# Fv design against the signal recognition particle 19 kDa protein

Target, the signal recognition particle 19 kDa protein from Candidatus Helarchaeota archaeon (possibly one domain of it): MRNKKQYYFYPVYFDANRSRSQGRRVKKKLAVKSPSIQDLAQAATILDVPFELNSEAIYPRFWWIPSGRLQVKKDEAIKNKNALLKKIAMQLRKIHVKK

Starting antibody Fv, VH and VL, each chain numbered sequentially from its own first residue: VH: QVQLVQSGAEVKKPGSSVKVSCKASGGNFREGAYSWVRQAPGQGLEWMGWIRPGLGDINYAQKFQGRVIITADESSNTAYMELNSLKSEDTAVYYCAKRWYFLDYSTDRAKAGSYYIWGQGTMVTVSS VL: DIVLTQTPLSLPVSLGDQASISCRSSQSLVDSFGDTALHWYLQKPGQSPKLLIYKASNRASGVPDRFSGSGSGTDFTLKISRVEAEDLGVYFCSQDLRSRPITFGAGTKLELK

Predicted starting complex, target first:
């Protein structure tokens, strides 16, 4: 009953331009500037995790700016949300280096 | 455009091993999953297992557990499948297949669709 | 493992016929996002499988509109409105629910009478 089937991720979680109080959830050295929801989707495809993105979703703190949301279905190879958060952050840095 | 090129046909004796390679070109080697699927002559397709280099896991079908080893080498963009203790019923075409992603924008909630891109296949014949 | 049962296993046709192939799953193929993880492939002799239909009803790029897929949950159908010579071969349904072993139907051989 309390077993969550999905994790939600917002671009702000990974944004080097935002403070932790503004919603960043990774260390600034692991963050990237202005990540997009498309960047998060690309990271999810690299990680081979099932996902859905909603480009119209809002982060509650910034309700007036639709940034999008990535929904990721739990996978037994993923221990918890924080482990997946770090894997996504690592892939985002690789994506942004290629940009 | 991802392309998968597999190693050439092999003839093996019972009790030996075979290692088939699958070189990926184009796209991101770490992306998605590399599955190995075999097809005996005149038979259907049989999934053997996968490796997901990005996520960092390996899964084997129960039938092949203990006989199959699937690996990936990022430096050469190549996935490998090794099948040990070969028997005559292991005679088959062995395919590598890579999960490829696309975004389905048919609604305002884009969903990742996927399908497999297949290598050309590698015939392995086991005969005494 | 999720079992896919195809019927018929052999489907003799004349060119121009309508053809219909069934795939039945032992479990629902609807994921938590409401997507159906059921796909159809055509395999011609000496070739690797080629995707025709993904997510039950969506034609892959370059697939003629005479191919259509339908169904939901556990029961799925592939239809060919007017069979052409290039359509002959073996048709497979496949499921790839994430985190599950991929499985395939036994195949349906579409062949000339």

Every structure and every outcome below was computed, resting on a model's own judgement of the interface; nothing was measured.

## CDR-H3 and the D48 loop

The first mutant carried the substitution R99N in VH. As a variant of the reference, here the starting design, it was predicted to be a much weaker binder of the target. R99 sat in CDR-H3, where it lay against D48 in a target loop and formed a salt bridge with it. The model gave no trustworthy placement for N99, so its contacts are unknown. Asparagine is shorter than arginine and uncharged, so loss of the charge pairing with D48 is a plausible cause. The starting design stayed the reference.

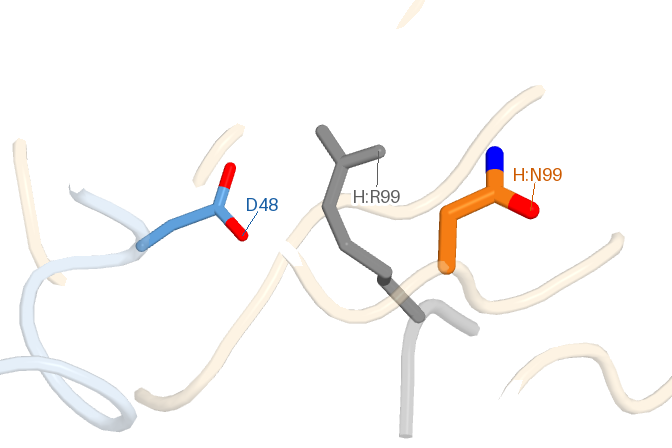
Close-up of VH R99N laid onto the earlier design's pose, with the old side chain in gray, the new one in orange and target residue D48 in blue. Dashes in these pictures mark polar contacts in a single prediction; the discussion ignores those that don't recur across predictions.

The next mutant tested R99K at the same VH position. The R99K mutation was predicted to compromise affinity for the target, though less severely than R99N had. Lysine keeps the positive charge that faced target D48, but its placement was again too uncertain to read. Taken together, the two mutants suggest that positive charge helped here without being enough, and that arginine's larger, flatter head group also mattered. The reference did not change.

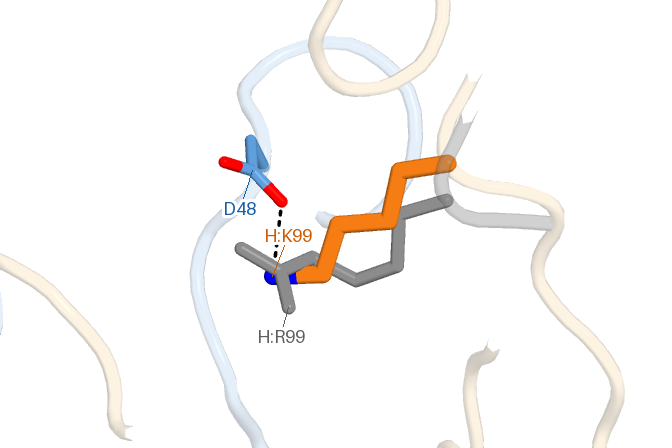
Close-up of VH R99K near target residue D48.

## CDR-H1 over the T45–I46 helix

The third mutant replaced an acidic residue with an aromatic one, E31F in VH. Its predicted binding trailed that of the reference by a wide margin. E31, in CDR-H1, had hydrogen-bonded to target T45 and rested against T45 and I46, both on a helix. No reliable pose came back for F31. A likely reason is that the bulky, rigid ring was poorly accommodated at this spot. The reference was kept.

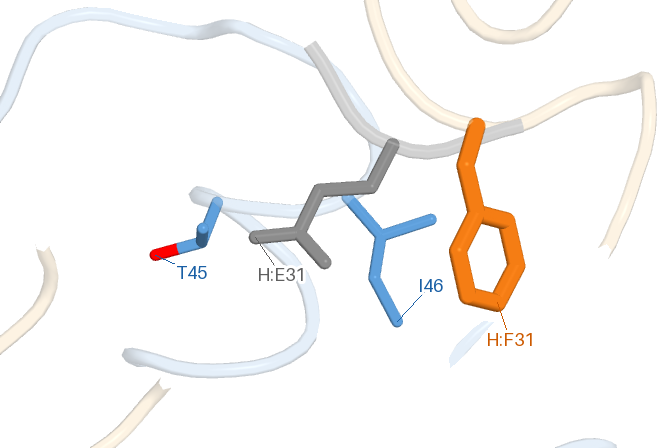
Close-up of VH E31F near target residues T45 and I46.

## CDR-L1 and CDR-L3 at the target's strands

This mutant combined two VL substitutions, F33G+R98K. With both introduced, the predicted affinity of the binder for the target fell sharply. F33, in CDR-L1, had covered a broad patch of the target's strands: Q6, F51, E52, Q71, V72 and K73. R98, in CDR-L3, had made no lasting contact. Neither new residue was placed with confidence. Glycine has no side chain with which to cover that patch, so F33G was the natural suspect, but this pair could not separate the two effects. The reference stood.

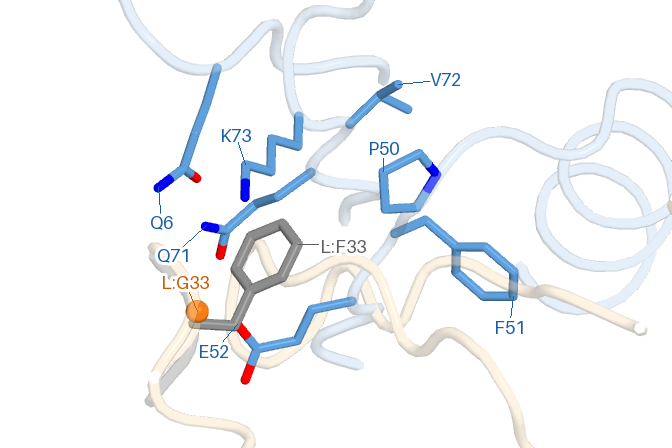
Close-up of VL F33G laid onto the earlier design's pose, near target residues Q6, P50, F51, E52, Q71, V72 and K73.

## CDR-H2 between D48 and D75

Two CDR-H2 substitutions in VH came next, R52Y+G54L. The variant bound the target much worse, probably, according to the prediction. R52 had formed salt bridges with target D48 and D75, and its side chain had also hydrogen-bonded to the backbone of D48. G54 had only brushed I46 and L47. Neither replacement had a dependable pose. Tyrosine cannot form salt bridges, which may account for part of the loss, but the share owed to G54L is unknown. The reference was unchanged.

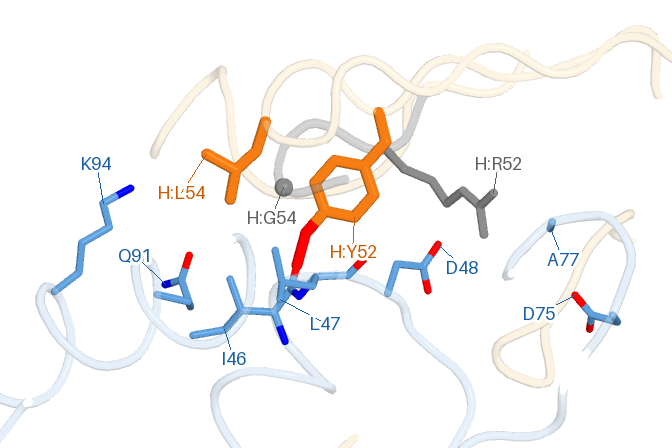
Close-up of VH R52Y+G54L near target residues I46, L47, D48, D75, A77, Q91 and K94.

## CDR-H1 at I46 and CDR-H3 at F51

The following mutant joined two small VH substitutions, E31A+A112S. On the matter of this pair, predicted binding improved. A31 gave up the hydrogen bond to target T45 and kept only its packing against I46. In CDR-H3, S112 stayed against F51, as A112 had been, and added a side-chain hydrogen bond to the backbone of F51, alongside a new backbone-to-backbone one. Elsewhere, VH L55 reached L47, while VH Y101 and VL R98 each gained a hydrogen bond to the backbone of D48. Serine's added polar group offers one plausible reason, but the pair was never split, so neither substitution can claim the gain. E31A+A112S became the new reference.

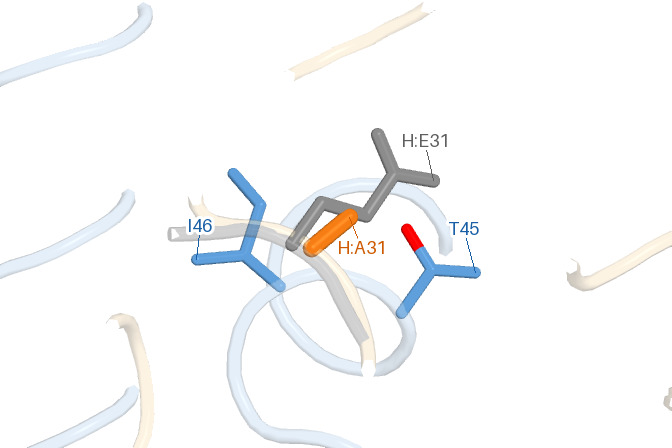
Close-up of VH E31A near target residues T45 and I46.

A31L then enlarged the new VH alanine. As a variant of the reference, this mutant was predicted to be a far weaker binder of the target. A31 had packed on I46, and leucine might have been expected to cover more of that greasy residue, yet no confident position emerged for it. Like E31F before it, this result is consistent with too little room for a large hydrophobic side chain at position 31. The reference was retained.

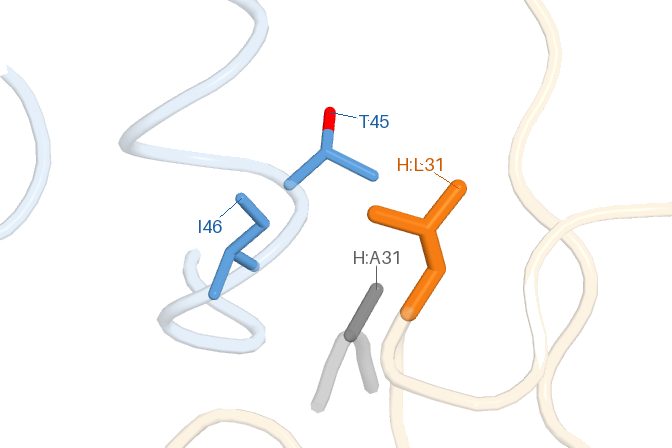
Close-up of VH A31L near target residues T45 and I46.

## CDR-L1 F33 and its strand patch

Here VL F33G was tried alone. The F33G mutation was predicted to compromise affinity for the target severely. In the current reference, F33 packed on Q6, P50, F51, Q71, V72 and K73, and G33 could not be placed with confidence. With no second substitution present, the loss belonged to F33G itself, which probably removed the bulk that covered this patch. It also showed that F33G could have been enough to cause the earlier drop alongside R98K, although the background had changed. The reference remained.

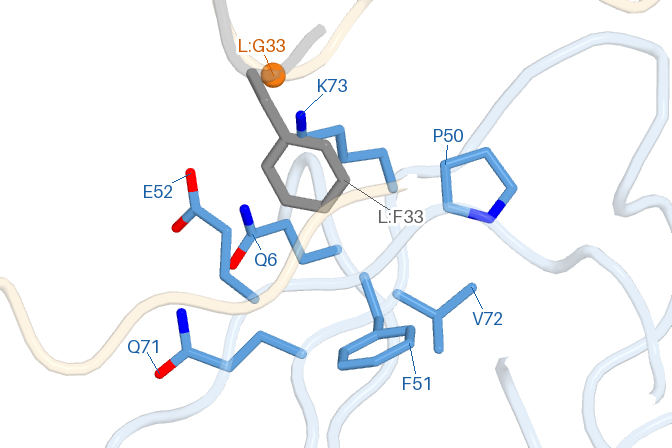
Close-up of VL F33G near target residues Q6, P50, F51, E52, Q71, V72 and K73.

The same VL position next received a charged side chain, F33E. Predicted binding by this variant trailed that of the reference by a large margin. The phenylalanine had rested on the same strand patch, and E33 had no readable pose. Glutamate carries a charge and no aromatic ring, so it was probably a poor substitute against F51, P50 and V72, even with the positive K73 nearby. The reference held.

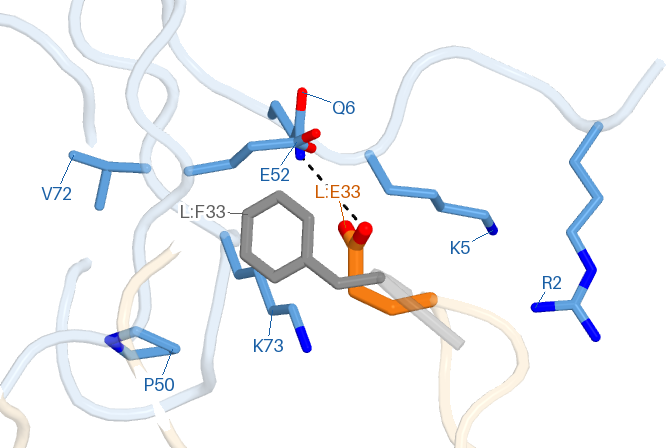
Close-up of VL F33E near target residues R2, K5, Q6, P50, E52, V72 and K73.

## CDR-L3 and the D75–E76 loop

In CDR-L3, the VL substitution S99L was tested. With S99L introduced, the predicted affinity of the binder for the target fell steeply. S99 had hydrogen-bonded to D75 and packed on E76, two acidic residues in a target loop. The model did not settle on a pose for L99. Leucine's side chain cannot hydrogen-bond and is greasy, which probably suits this charged loop badly. The reference stayed in place.

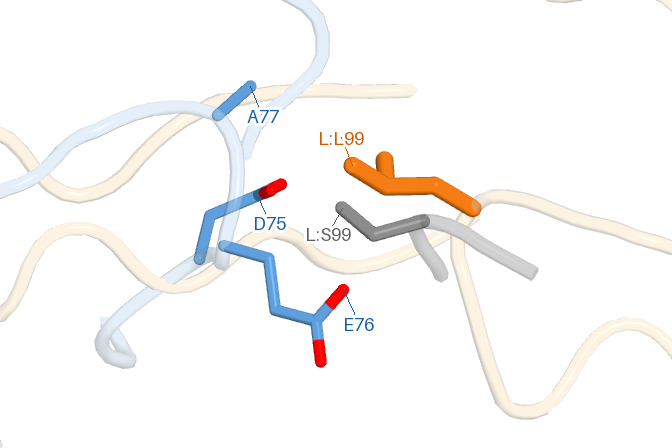
Close-up of VL S99L laid onto the earlier design's pose, near target residues D75, E76 and A77.

## CDR-H1 at K94 and CDR-H3 at F51 and D48

The next mutant paired R30Y+S112T in VH. The variant bound the target worse, probably, by the model's estimate. R30 had packed on I46 and hydrogen-bonded to Q91, despite lying close to the like-charged K94; Y30 made only glancing contact with I46 and K94. S112 had hydrogen-bonded to F51, and T112 kept no lasting contact. The backbone bond between VH A110 and target L53 was also lost. Fewer polar contacts may explain the drop, but the two substitutions cannot be told apart. The reference was not replaced.

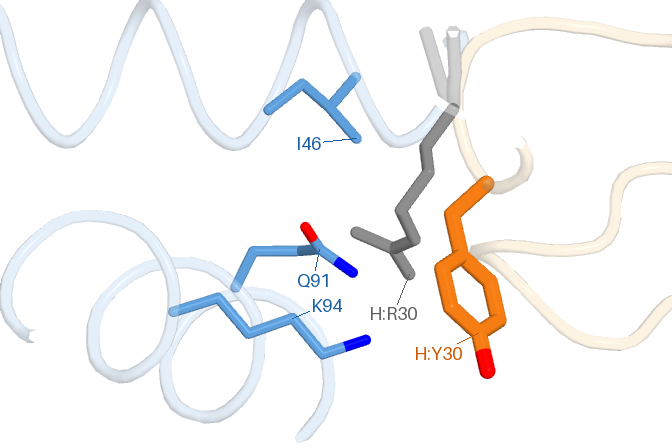
Close-up of VH R30Y near target residues I46, Q91 and K94.

Y101K in VH followed. On the matter of Y101K, predicted binding improved. Y101 had packed on T45, D48 and V49 and hydrogen-bonded to D48; K101 kept only the packing on T45 and D48. Nearby, VH R52 gained a side-chain hydrogen bond to the backbone of D48, and VH L103 reached L53, while VL R98 lost its bond to D48. The direct contacts alone would not have foretold a gain. Lysine's positive charge beside acidic D48 is a reasonable explanation, although no salt bridge was modelled. Y101K was carried forward into the reference.

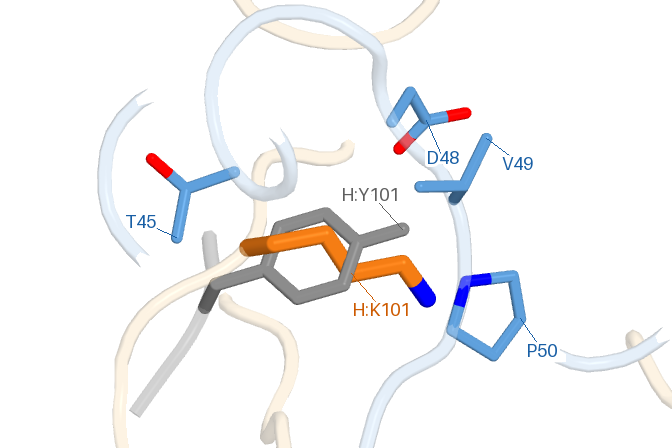
Close-up of VH Y101K near target residues T45, D48, V49 and P50.

## CDR-L1 F33 beside F51

The VL substitution F33Y added a single hydroxyl group to the ring. As a variant of the reference, this mutant was predicted to be a much weaker binder of the target. Y33 hydrogen-bonded to the backbone of F51 but packed only on P50 and F51, losing Q6, E52, Q71, V72 and K73. Backbone hydrogen bonds from VL S32 to Q6 and from VL L97 to K73 also disappeared. The extra polar group probably sat poorly in a site that phenylalanine had filled. The reference was kept.

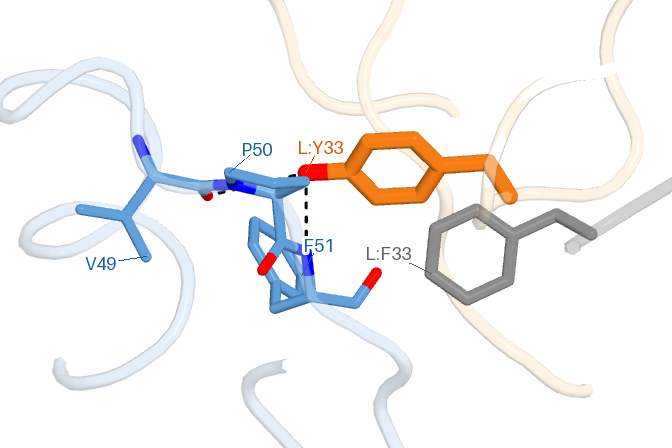
Close-up of VL F33Y, with the old binder laid onto the new pose, near target residues V49, P50 and F51.

## CDR-H3 away from the main contacts

Y105D changed a VH residue that had come no nearer than a light touch on target Q38. The Y105D mutation was predicted to compromise affinity for the target heavily. D105 made no lasting contact, and other CDR-H3 residues lost packing: K101 on T45, L103 on L53 and K111 on E52. Y105 may have helped to hold the loop in shape, but its own contacts do not explain so large a loss. The reference did not move.

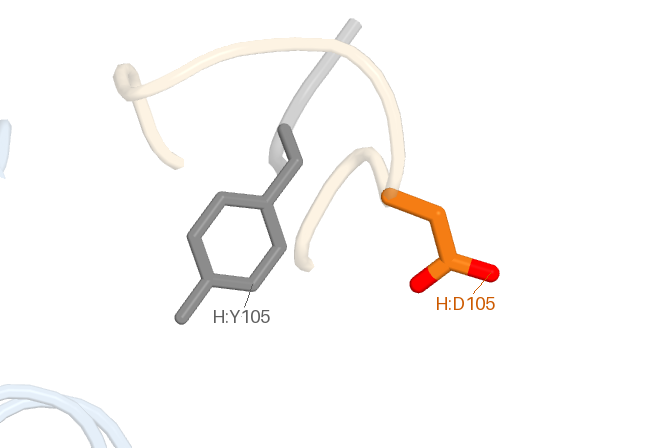
Close-up of VH Y105D, with the old binder laid onto the new pose and no target residue close enough to be drawn.

## CDR-H2 at I46 and L47

At the tip of CDR-H2, G54S gave VH a small side chain. Binding by the G54S variant was predicted to surpass that of the reference. G54 had scarcely met I46, L47 and Q91, whereas S54 packed on I46 and L47. VH L55 and K101 both gained packing on V49. The likely reason is that serine was large enough to add contact where glycine had offered little. G54S joined the reference.

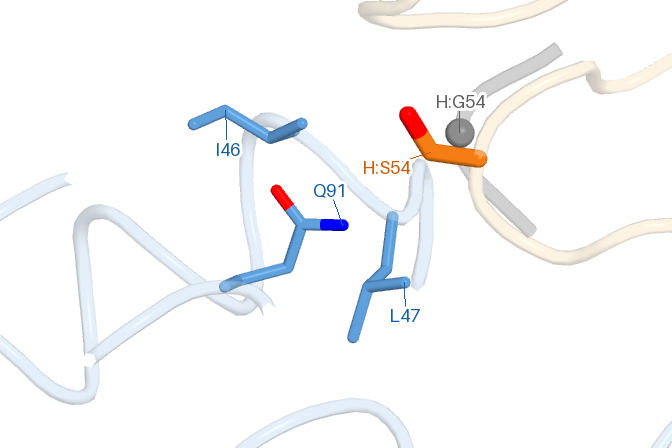
Close-up of VH G54S near target residues I46, L47 and Q91.

## CDR-L1 among the target's lysines

S32R placed a long, positive side chain in VL. With S32R introduced, the predicted affinity of the binder for the target fell. S32 had packed on K5, while R32 lay against K73 instead. Both target residues are positively charged, so repulsion of like charges is the probable cause. The reference was unchanged.

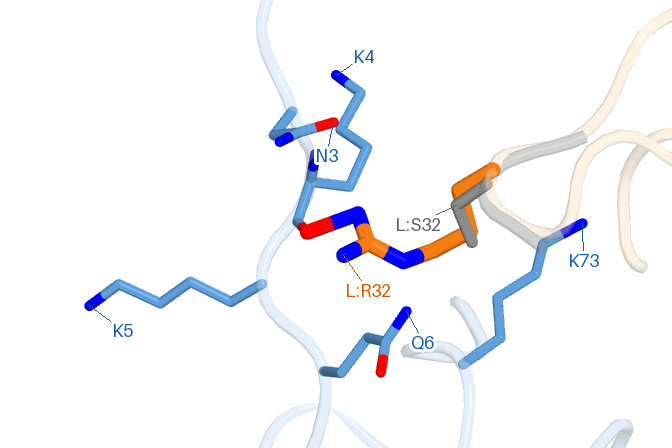
Close-up of VL S32R near target residues N3, K4, K5, Q6 and K73.

## The best design

The best design overall carried E31A+G54S+Y101K+A112S in VH and left VL as it began. It was predicted to bind far better than the starting design.

Final Fv, VH and VL: VH: QVQLVQSGAEVKKPGSSVKVSCKASGGNFRAGAYSWVRQAPGQGLEWMGWIRPSLGDINYAQKFQGRVIITADESSNTAYMELNSLKSEDTAVYYCAKRWKFLDYSTDRAKSGSYYIWGQGTMVTVSS VL: DIVLTQTPLSLPVSLGDQASISCRSSQSLVDSFGDTALHWYLQKPGQSPKLLIYKASNRASGVPDRFSGSGSGTDFTLKISRVEAEDLGVYFCSQDLRSRPITFGAGTKLELK

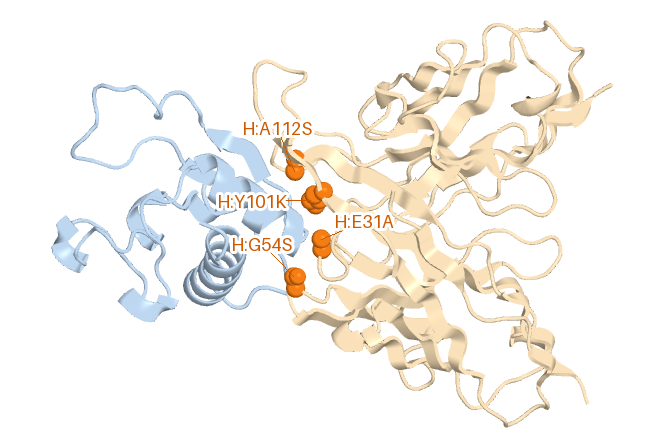
The whole final complex, with the target in pale blue, the binder in pale orange and the side chains that differ from the start as orange spheres.

## What this target wants from a binder

The predictions favored positive charge around D48. VH R99 was best left as arginine, since lysine fell short and asparagine fell further. VH R52 bridged D48 and D75 in the final model, though its only replacement was tested together with G54L. Lysine was preferred to tyrosine at VH 101.

Over the I46–L47 helix, small side chains did best. Alanine was accepted at VH 31 as part of a pair, while leucine and phenylalanine were not; serine at VH 54 improved on glycine. At VH 112, serine hydrogen-bonded to F51 in the final model, but both of its tests involved a second substitution.

On the strand side, VL F33 was the clearest anchor: glycine, glutamate and even tyrosine were all predicted to cost a great deal. The predictions also advised against adding positive charge at VL 32, near K5 and K73, and against a greasy side chain at VL 99, near D75 and E76. VH Y105 was best left alone, although its contacts do not show why.